Q: The target is an acyltransferase from Salinimicrobium gaetbulicola, with this sequence: MIKRGVRLFLRYVRAIERRFSQFFISLQLEKNGSGFRCDQNVTIYEGENVKIGMNNVFNNGVIIQSCEGAKINLGDNVTLSYGVKIITGNLSVQSLDNSNKRSHISNSIKIGNNVWIGANALILPGVEIADNIIIGAGSIVNKSLSESNYIYAGNPARRIKYLKR

The starting minibinder is: MSSREEIIKALKEAFQKGTEESSDRAADLIVSNDDVSDPDKFDALQEAIDELPEADDELKIKFFEVLSKSSDPNVKAQAESFIALLKLSQ

Predicted complex (target, then binder):
Amino acid sequence: MIKRGVRLFLRYVRAIERRFSQFFISLQLEKNGSGFRCDQNVTIYEGENVKIGMNNVFNNGVIIQSCEGAKINLGDNVTLSYGVKIITGNLSVQSLDNSNKRSHISNSIKIGNNVWIGANALILPGVEIADNIIIGAGSIVNKSLSESNYIYAGNPARRIKYLKR
Amino acid sequence: MSSREEIIKALKEAFQKGTEESSDRAADLIVSNDDVSDPDKFDALQEAIDELPEADDELKIKFFEVLSKSSDPNVKAQAESFIALLKLSQ
């Protein structure tokens, strides 16, 4: 029927759109390893400060915001689920005094290998995430996660479960 | 010791001992304590788990199931999410 033909065509168009988005995002990054997969509606700010390793996946709605020269480094096999945000910038306390000058403090972020970050999780400035970690959906990561082989979740993200290997 | 600290102590005891008696006591304290809000009970459970992260996953699930019956929609949703996470690696 006509509707089935339209669905197949739209599926094909969406596959092309994802490939185009992947190419465009790759051009923005300082470096990306092989096997990078990227969905549409991914936003990179100051991508010249963003490096990623091999086999990384950025799902729809991911935002990667480097500012003020801060670095964002991802290792290999990192999955950013839908709507994950990685941000390096904060307003400084000085901005609260209503001066004519707004200033930001930014701190680099590092994410290790084999990390899965659940949908809508937020990674805050200065965080380092060790290898072999799952972060639950909707989590707020405001401190470094230094212990490998755990599920972390919540606001703030805390260890929930040891991952048996 | 505050009511929140009492809940954390009971939870840690349940995680360490693993007996039905200790786990039922901790669950009853979560249900019956009116001085601690459901968000703070949820936070207390997270703290106890973070201190004993290799505790039995079935006990963790038991306690989150109690909180999944909260009238606070945020506590309910978070408890259900954590239960799903705890079941992932079965």

A: All structures and effects described here are predictions, and none rests on a binding measurement.

Q: What does p.Asp43Ser/p.Asp57Asn/p.Phe82Leu do to the binder?

A: This mutant is predicted to bind far more weakly, with no reliable placement on the target. Originally, Asp43 and Asp57 form salt bridges with the target's Arg158 and Lys161, while Phe82 rests against its Ala153, Gly154 and Ile160. Removing two complementary charges may be costly, but the three changes cannot be separated.

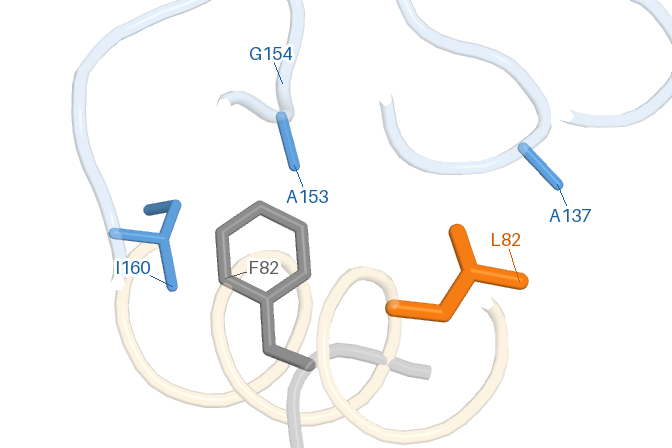
The p.Phe82Leu change near target Ala153, Gly154 and Ile160, with the old side chain gray, the new one orange and target residues blue. Only one of the repeated predictions is pictured each time, with dashes for its possible hydrogen bonds; some don't hold up in repeat predictions, and the text doesn't count them.

Q: And p.Asp50Tyr?

A: It is predicted to impair binding severely. Asp50, in helix 3, lies against target Arg158 and holds Arg159 through a salt bridge and backbone hydrogen bonds. Bulky, neutral tyrosine cannot replace that charge pairing, which may explain why no convincing complex emerges.

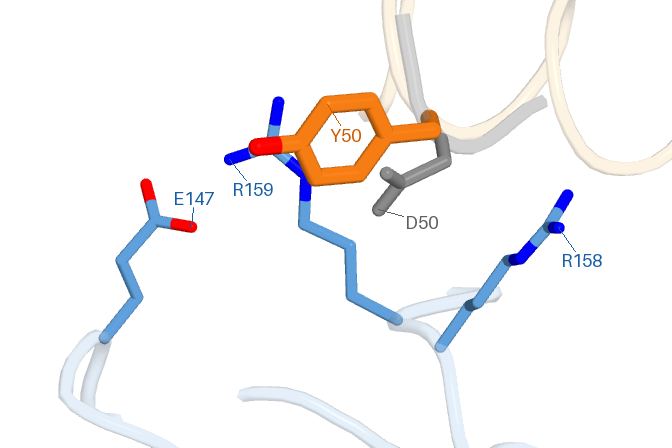
The p.Asp50Tyr change beside target Arg158 and Arg159.

Q: How does p.Glu47Lys/p.Ile49Leu/p.Leu86Phe fare?

A: The mutant is predicted to bind much more weakly, and its position is uncertain. In the starting design, Glu47 grazes target Arg158, Ile49 touches Ile160, and Leu86 meets Ile160 and Lys161. A positive charge near arginine could be responsible, as could the reshaped hydrophobic side chains.

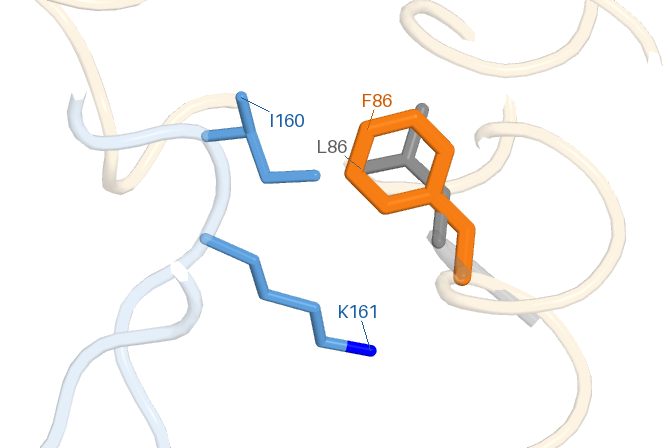
The p.Leu86Phe change beside target Ile160 and Lys161.

Q: What about p.Glu54Thr/p.Phe82Arg/p.Leu85Val?

A: Together they are predicted to impair binding greatly, leaving no dependable pose. Glu54 normally hydrogen-bonds to target Tyr150, and Leu85 sits against its Gly136 and Ile151. Arginine at 82 would bring charge into a nonpolar patch, a plausible but unisolated cause.

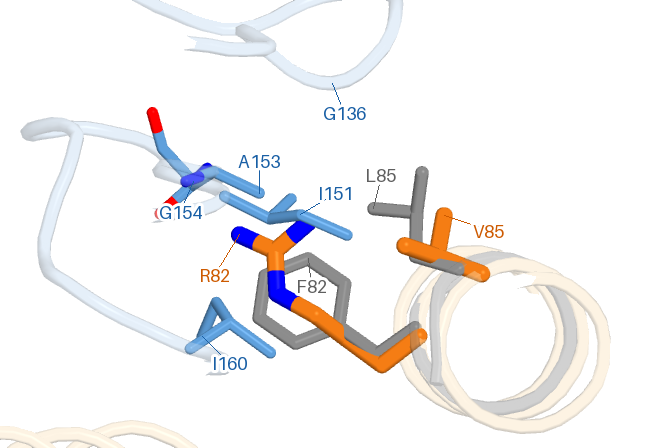
The p.Phe82Arg/p.Leu85Val changes overlaid on the earlier pose, near target Ile151, Ala153 and Ile160.

Q: What happens with p.Gln46Thr?

A: This mutant is predicted to bind more tightly and becomes the incumbent. Gln46 hydrogen-bonds to the backbone of target Ala153, whereas the shorter threonine bonds to Arg158. The binder's Gln90 also gains contacts with target Leu163 and Lys164, so the benefit may extend beyond the changed site.

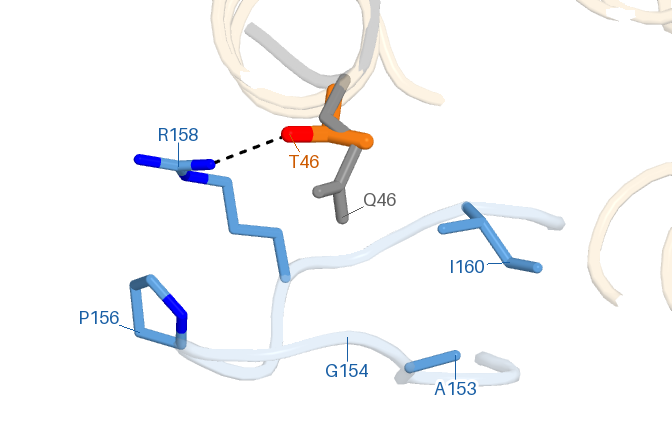
The p.Gln46Thr change near target Ala153 and Arg158.

Q: On that background, what does p.Ser3Ala/p.Gln78Arg/p.Phe82Leu do?

A: It is predicted to improve binding greatly, so all three changes join Thr46 in the incumbent. Position 3 has no lasting target contact either way. Arg78 reaches target Gly138, where glutamine had no steady partner, and Leu82 retains Ala153 and Ile160 while leaving Gly154.

The binder also shifts. Its Asp43 trades the Arg158 salt bridge for a hydrogen bond to the backbone of target Asn155, Thr46 settles against Arg158, and Pro53 leaves target Tyr150 and Arg159. No single change can take the credit, but Leu82, also present in the first mutant, is evidently acceptable in this setting.

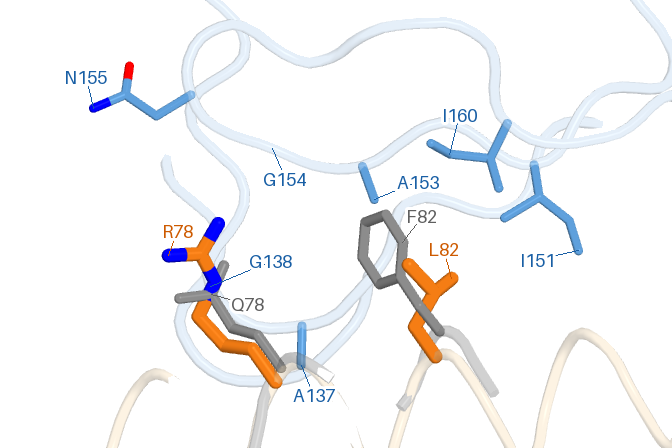
The p.Gln78Arg/p.Phe82Leu changes near target Gly138, Ala153 and Ile160, with the old binder overlaid on the new pose.

Q: What is the effect of p.Thr19Ser?

A: Predicted binding is essentially unchanged, and the incumbent stays. Neither side chain at this loop position engages the target steadily.

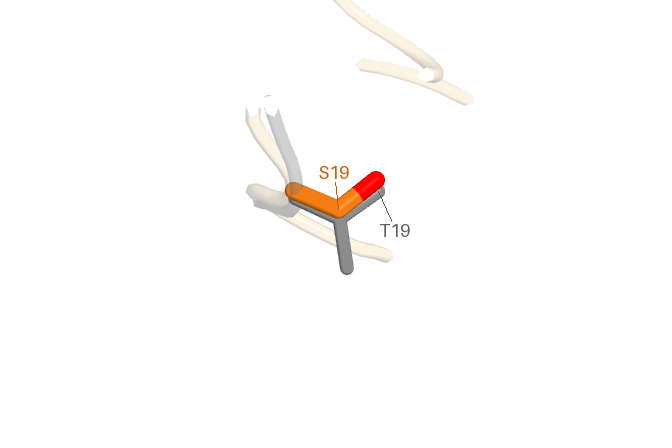
The p.Thr19Ser change, with no target residue close enough to draw.

Q: And p.Asp24Lys/p.Asp43Leu/p.Asp50Ile?

A: This combination is predicted to bind far more weakly, without a credible pose. Asp24 has no steady target contact, but Asp43 bonds to target Asn155 and Asp50 pairs with Arg159. Hydrocarbon side chains can do neither job, and the binder also becomes less negative opposite a basic surface.

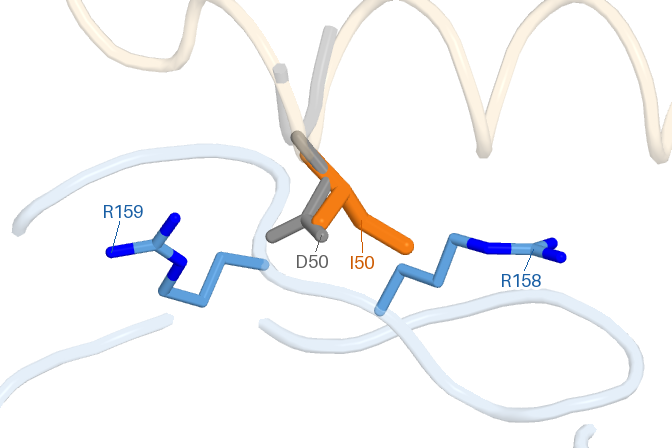
The p.Asp50Ile change overlaid on the earlier pose, beside target Arg158 and Arg159.

Q: How about p.Leu86Gln?

A: Binding is predicted to be much weaker. Leu86 lies against target Lys161; glutamine keeps that contact and adds a backbone hydrogen bond there and a contact with Ile160. Elsewhere, the binder's Phe64 and Arg78 gain interactions, while Asp50 loses its bond to the Arg159 backbone and Ser89 leaves Lys161. These exchanges do not clearly explain so large a drop, though leucine's hydrophobicity may matter.

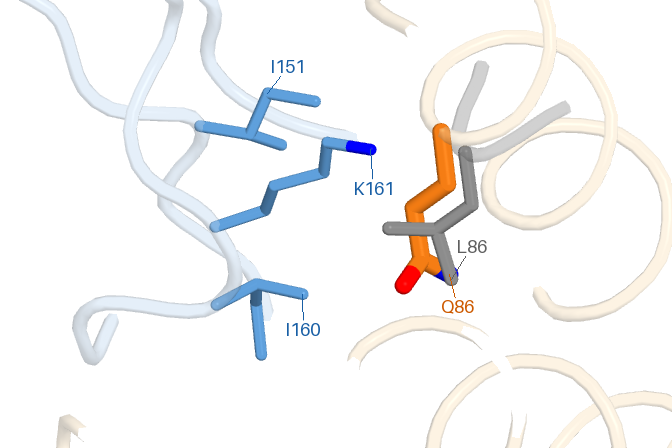
The p.Leu86Gln change near target Ile160 and Lys161.

Q: What comes of p.Phe42Val/p.Glu47Lys/p.Leu86Thr?

A: These changes are predicted to impair binding sharply, and the binder docks differently. In the incumbent, Phe42 brushes target Gly154, Glu47 forms a salt bridge with Arg158, and Leu86 touches Lys161. Val42 and Thr86 have no steady partners, while Lys47 pairs with the target's Asp39. Charge reversal may help displace the binder, though it is not tested alone.

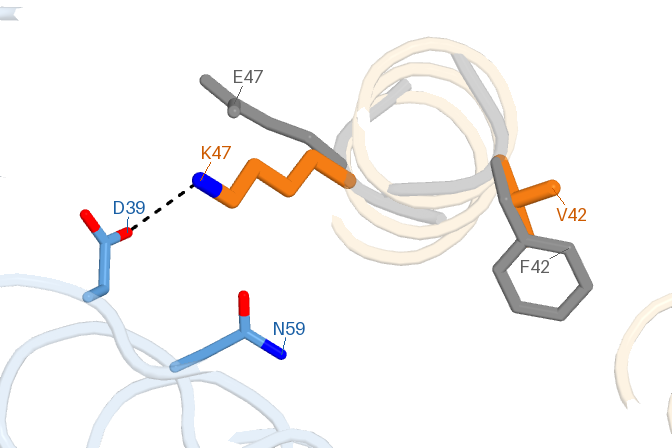
The p.Phe42Val/p.Glu47Lys changes with target Asp39 and Asn59, the old binder overlaid on the new pose.

Q: What does p.Val31Ala do?

A: The mutant is predicted to bind about as tightly as the incumbent, and is not adopted. This helix 2 position has no stable target contact before or after.

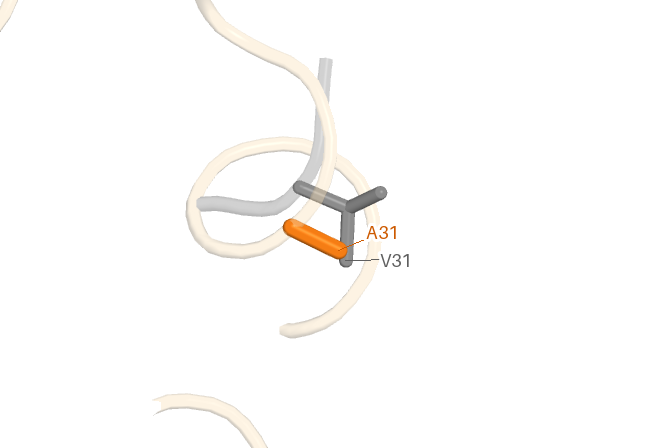
The p.Val31Ala change, with no target residue near enough to show.

Q: And p.Lys60Met/p.Arg78Trp/p.Leu85Trp?

A: It is predicted to bind much more weakly, with no trustworthy placement. Lys60 donates a hydrogen bond to the backbone of target Ile160, which methionine's side chain cannot do. Arg78 and Leu85 rest on target Gly138 and Ile134, where two tryptophans might be too bulky. Any of these could contribute.

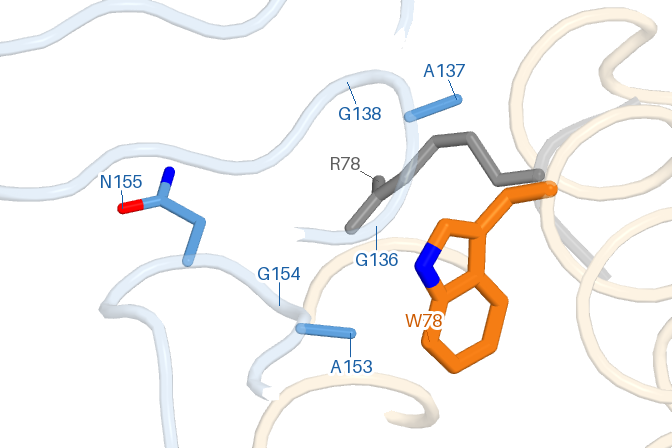
The p.Arg78Trp change overlaid on the earlier pose, near target Ala137, Gly138 and Gly154.

Q: What about p.Ser81Asn?

A: Predicted binding hardly moves, so Ser81 remains. Serine only skims target Ala137, whereas asparagine lies against it and hydrogen-bonds to its backbone, and the binder's Leu85 picks up target Ile151. Extra contacts need not bring a net gain.

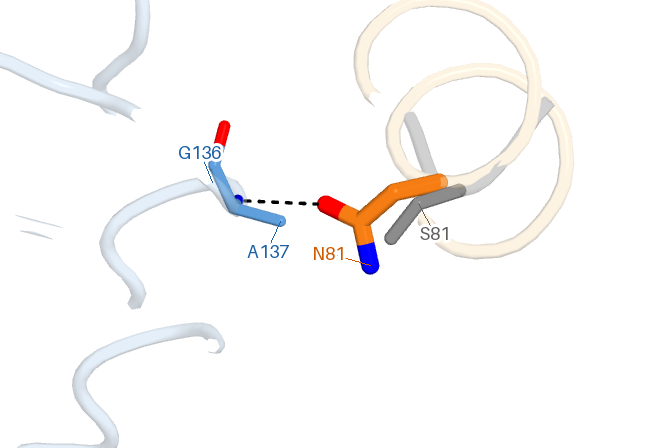
The p.Ser81Asn change beside target Gly136 and Ala137.

Q: How does p.Glu54Asp compare?

A: It leaves predicted binding about the same and is not carried forward. Although Glu54 touches the target in the starting design, neither acid does so steadily in the present pose.

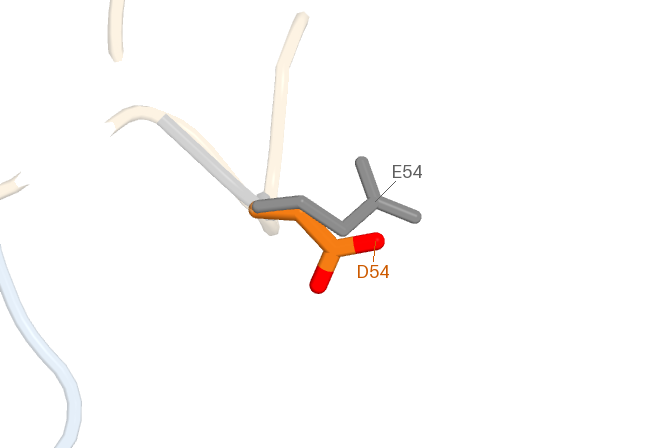
The p.Glu54Asp change, with no target residue within drawing range.

Q: What happens with p.Leu85Arg?

A: The change is predicted to impair binding heavily, and no reliable complex forms. Leu85, in helix 5, meets target Ile134. A long, charged side chain probably suits this hydrophobic strand residue poorly.

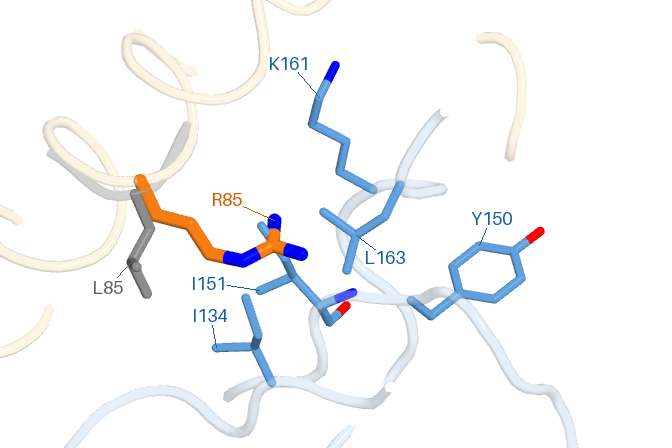
The p.Leu85Arg change overlaid on the earlier pose, near target Ile134, Ile151 and Lys161.

Q: And p.Asp43Ala?

A: This mutant is predicted to bind more weakly. Asp43 makes hydrogen bonds involving the backbone at target Asn155 and Arg158, while alanine hardly reaches either residue. Made alone, the change suggests that aspartate's polar contacts contribute.

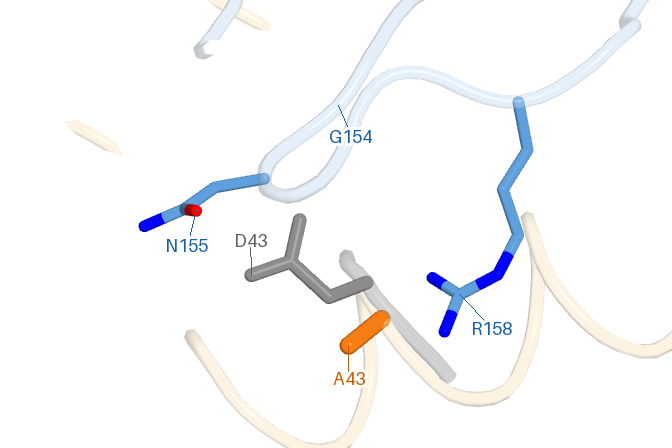
The p.Asp43Ala change near target Asn155 and Arg158.

Q: What does p.Phe42Gln/p.Asp43Glu/p.Glu47Asp do?

A: It is predicted to bind far more weakly, with its pose unresolved. Both acidic positions keep their charge, so altered reach toward target Asn155 and Arg158 may matter. Replacing Phe42, which only brushes target Gly154, could instead disturb the binder's own packing.

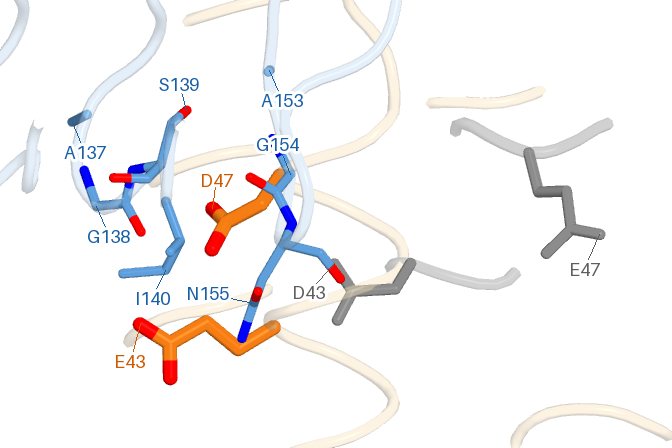
The p.Asp43Glu/p.Glu47Asp changes overlaid on the earlier pose, with target Ala153, Gly154 and Asn155.

Q: Which design is best overall?

A: The incumbent, carrying p.Ser3Ala/p.Gln46Thr/p.Gln78Arg/p.Phe82Leu, is predicted to bind far more tightly than the start, with a confidently modelled interface. Its sequence is: MSAREEIIKALKEAFQKGTEESSDRAADLIVSNDDVSDPDKFDALTEAIDELPEADDELKIKFFEVLSKSSDPNVKARAESLIALLKLSQ

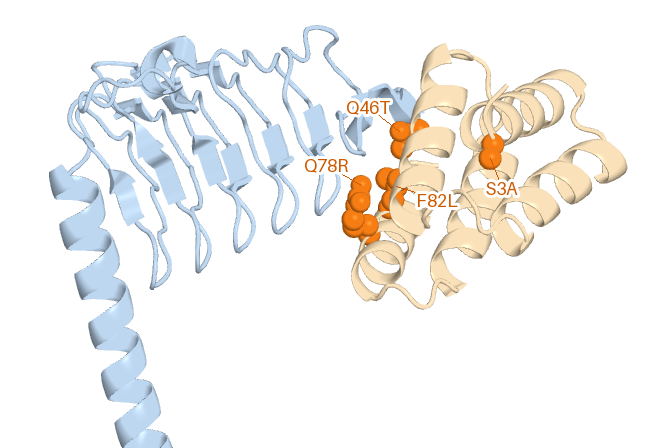
The whole final complex, with the target pale blue, the binder pale orange and side chains differing from the start as orange spheres.

Q: What does this target want from a binder?

A: The predictions favor acids facing the target's basic strand: Glu47 at Arg158, Asp50 at Arg159 and Asp57 at Lys161. They also favor hydrogen-bonding side chains, with Asp43 at the target's Asn155 backbone, Thr46 at its Arg158 and Lys60 at its Ile160 backbone.

Alongside these, medium-sized aliphatic residues fit well in the models: Ile49 and Leu82 on target Ile160, Leu82 also on Ala153, Leu85 on Ile134, and Leu86 on Lys161. The binder's Arg78 extends the interface to target Gly138. Single changes support the choices at 43, 46, 50, 85 and 86; the rest rely on contacts and combined changes.

The predictions disfavor stripping the acids from 43 or 50, putting arginine at 85 or making 86 polar. Less certainly, they argue against lysine at 47 and tryptophans at 78 and 85, while the modest changes at 19, 31, 54 and 81 make little difference.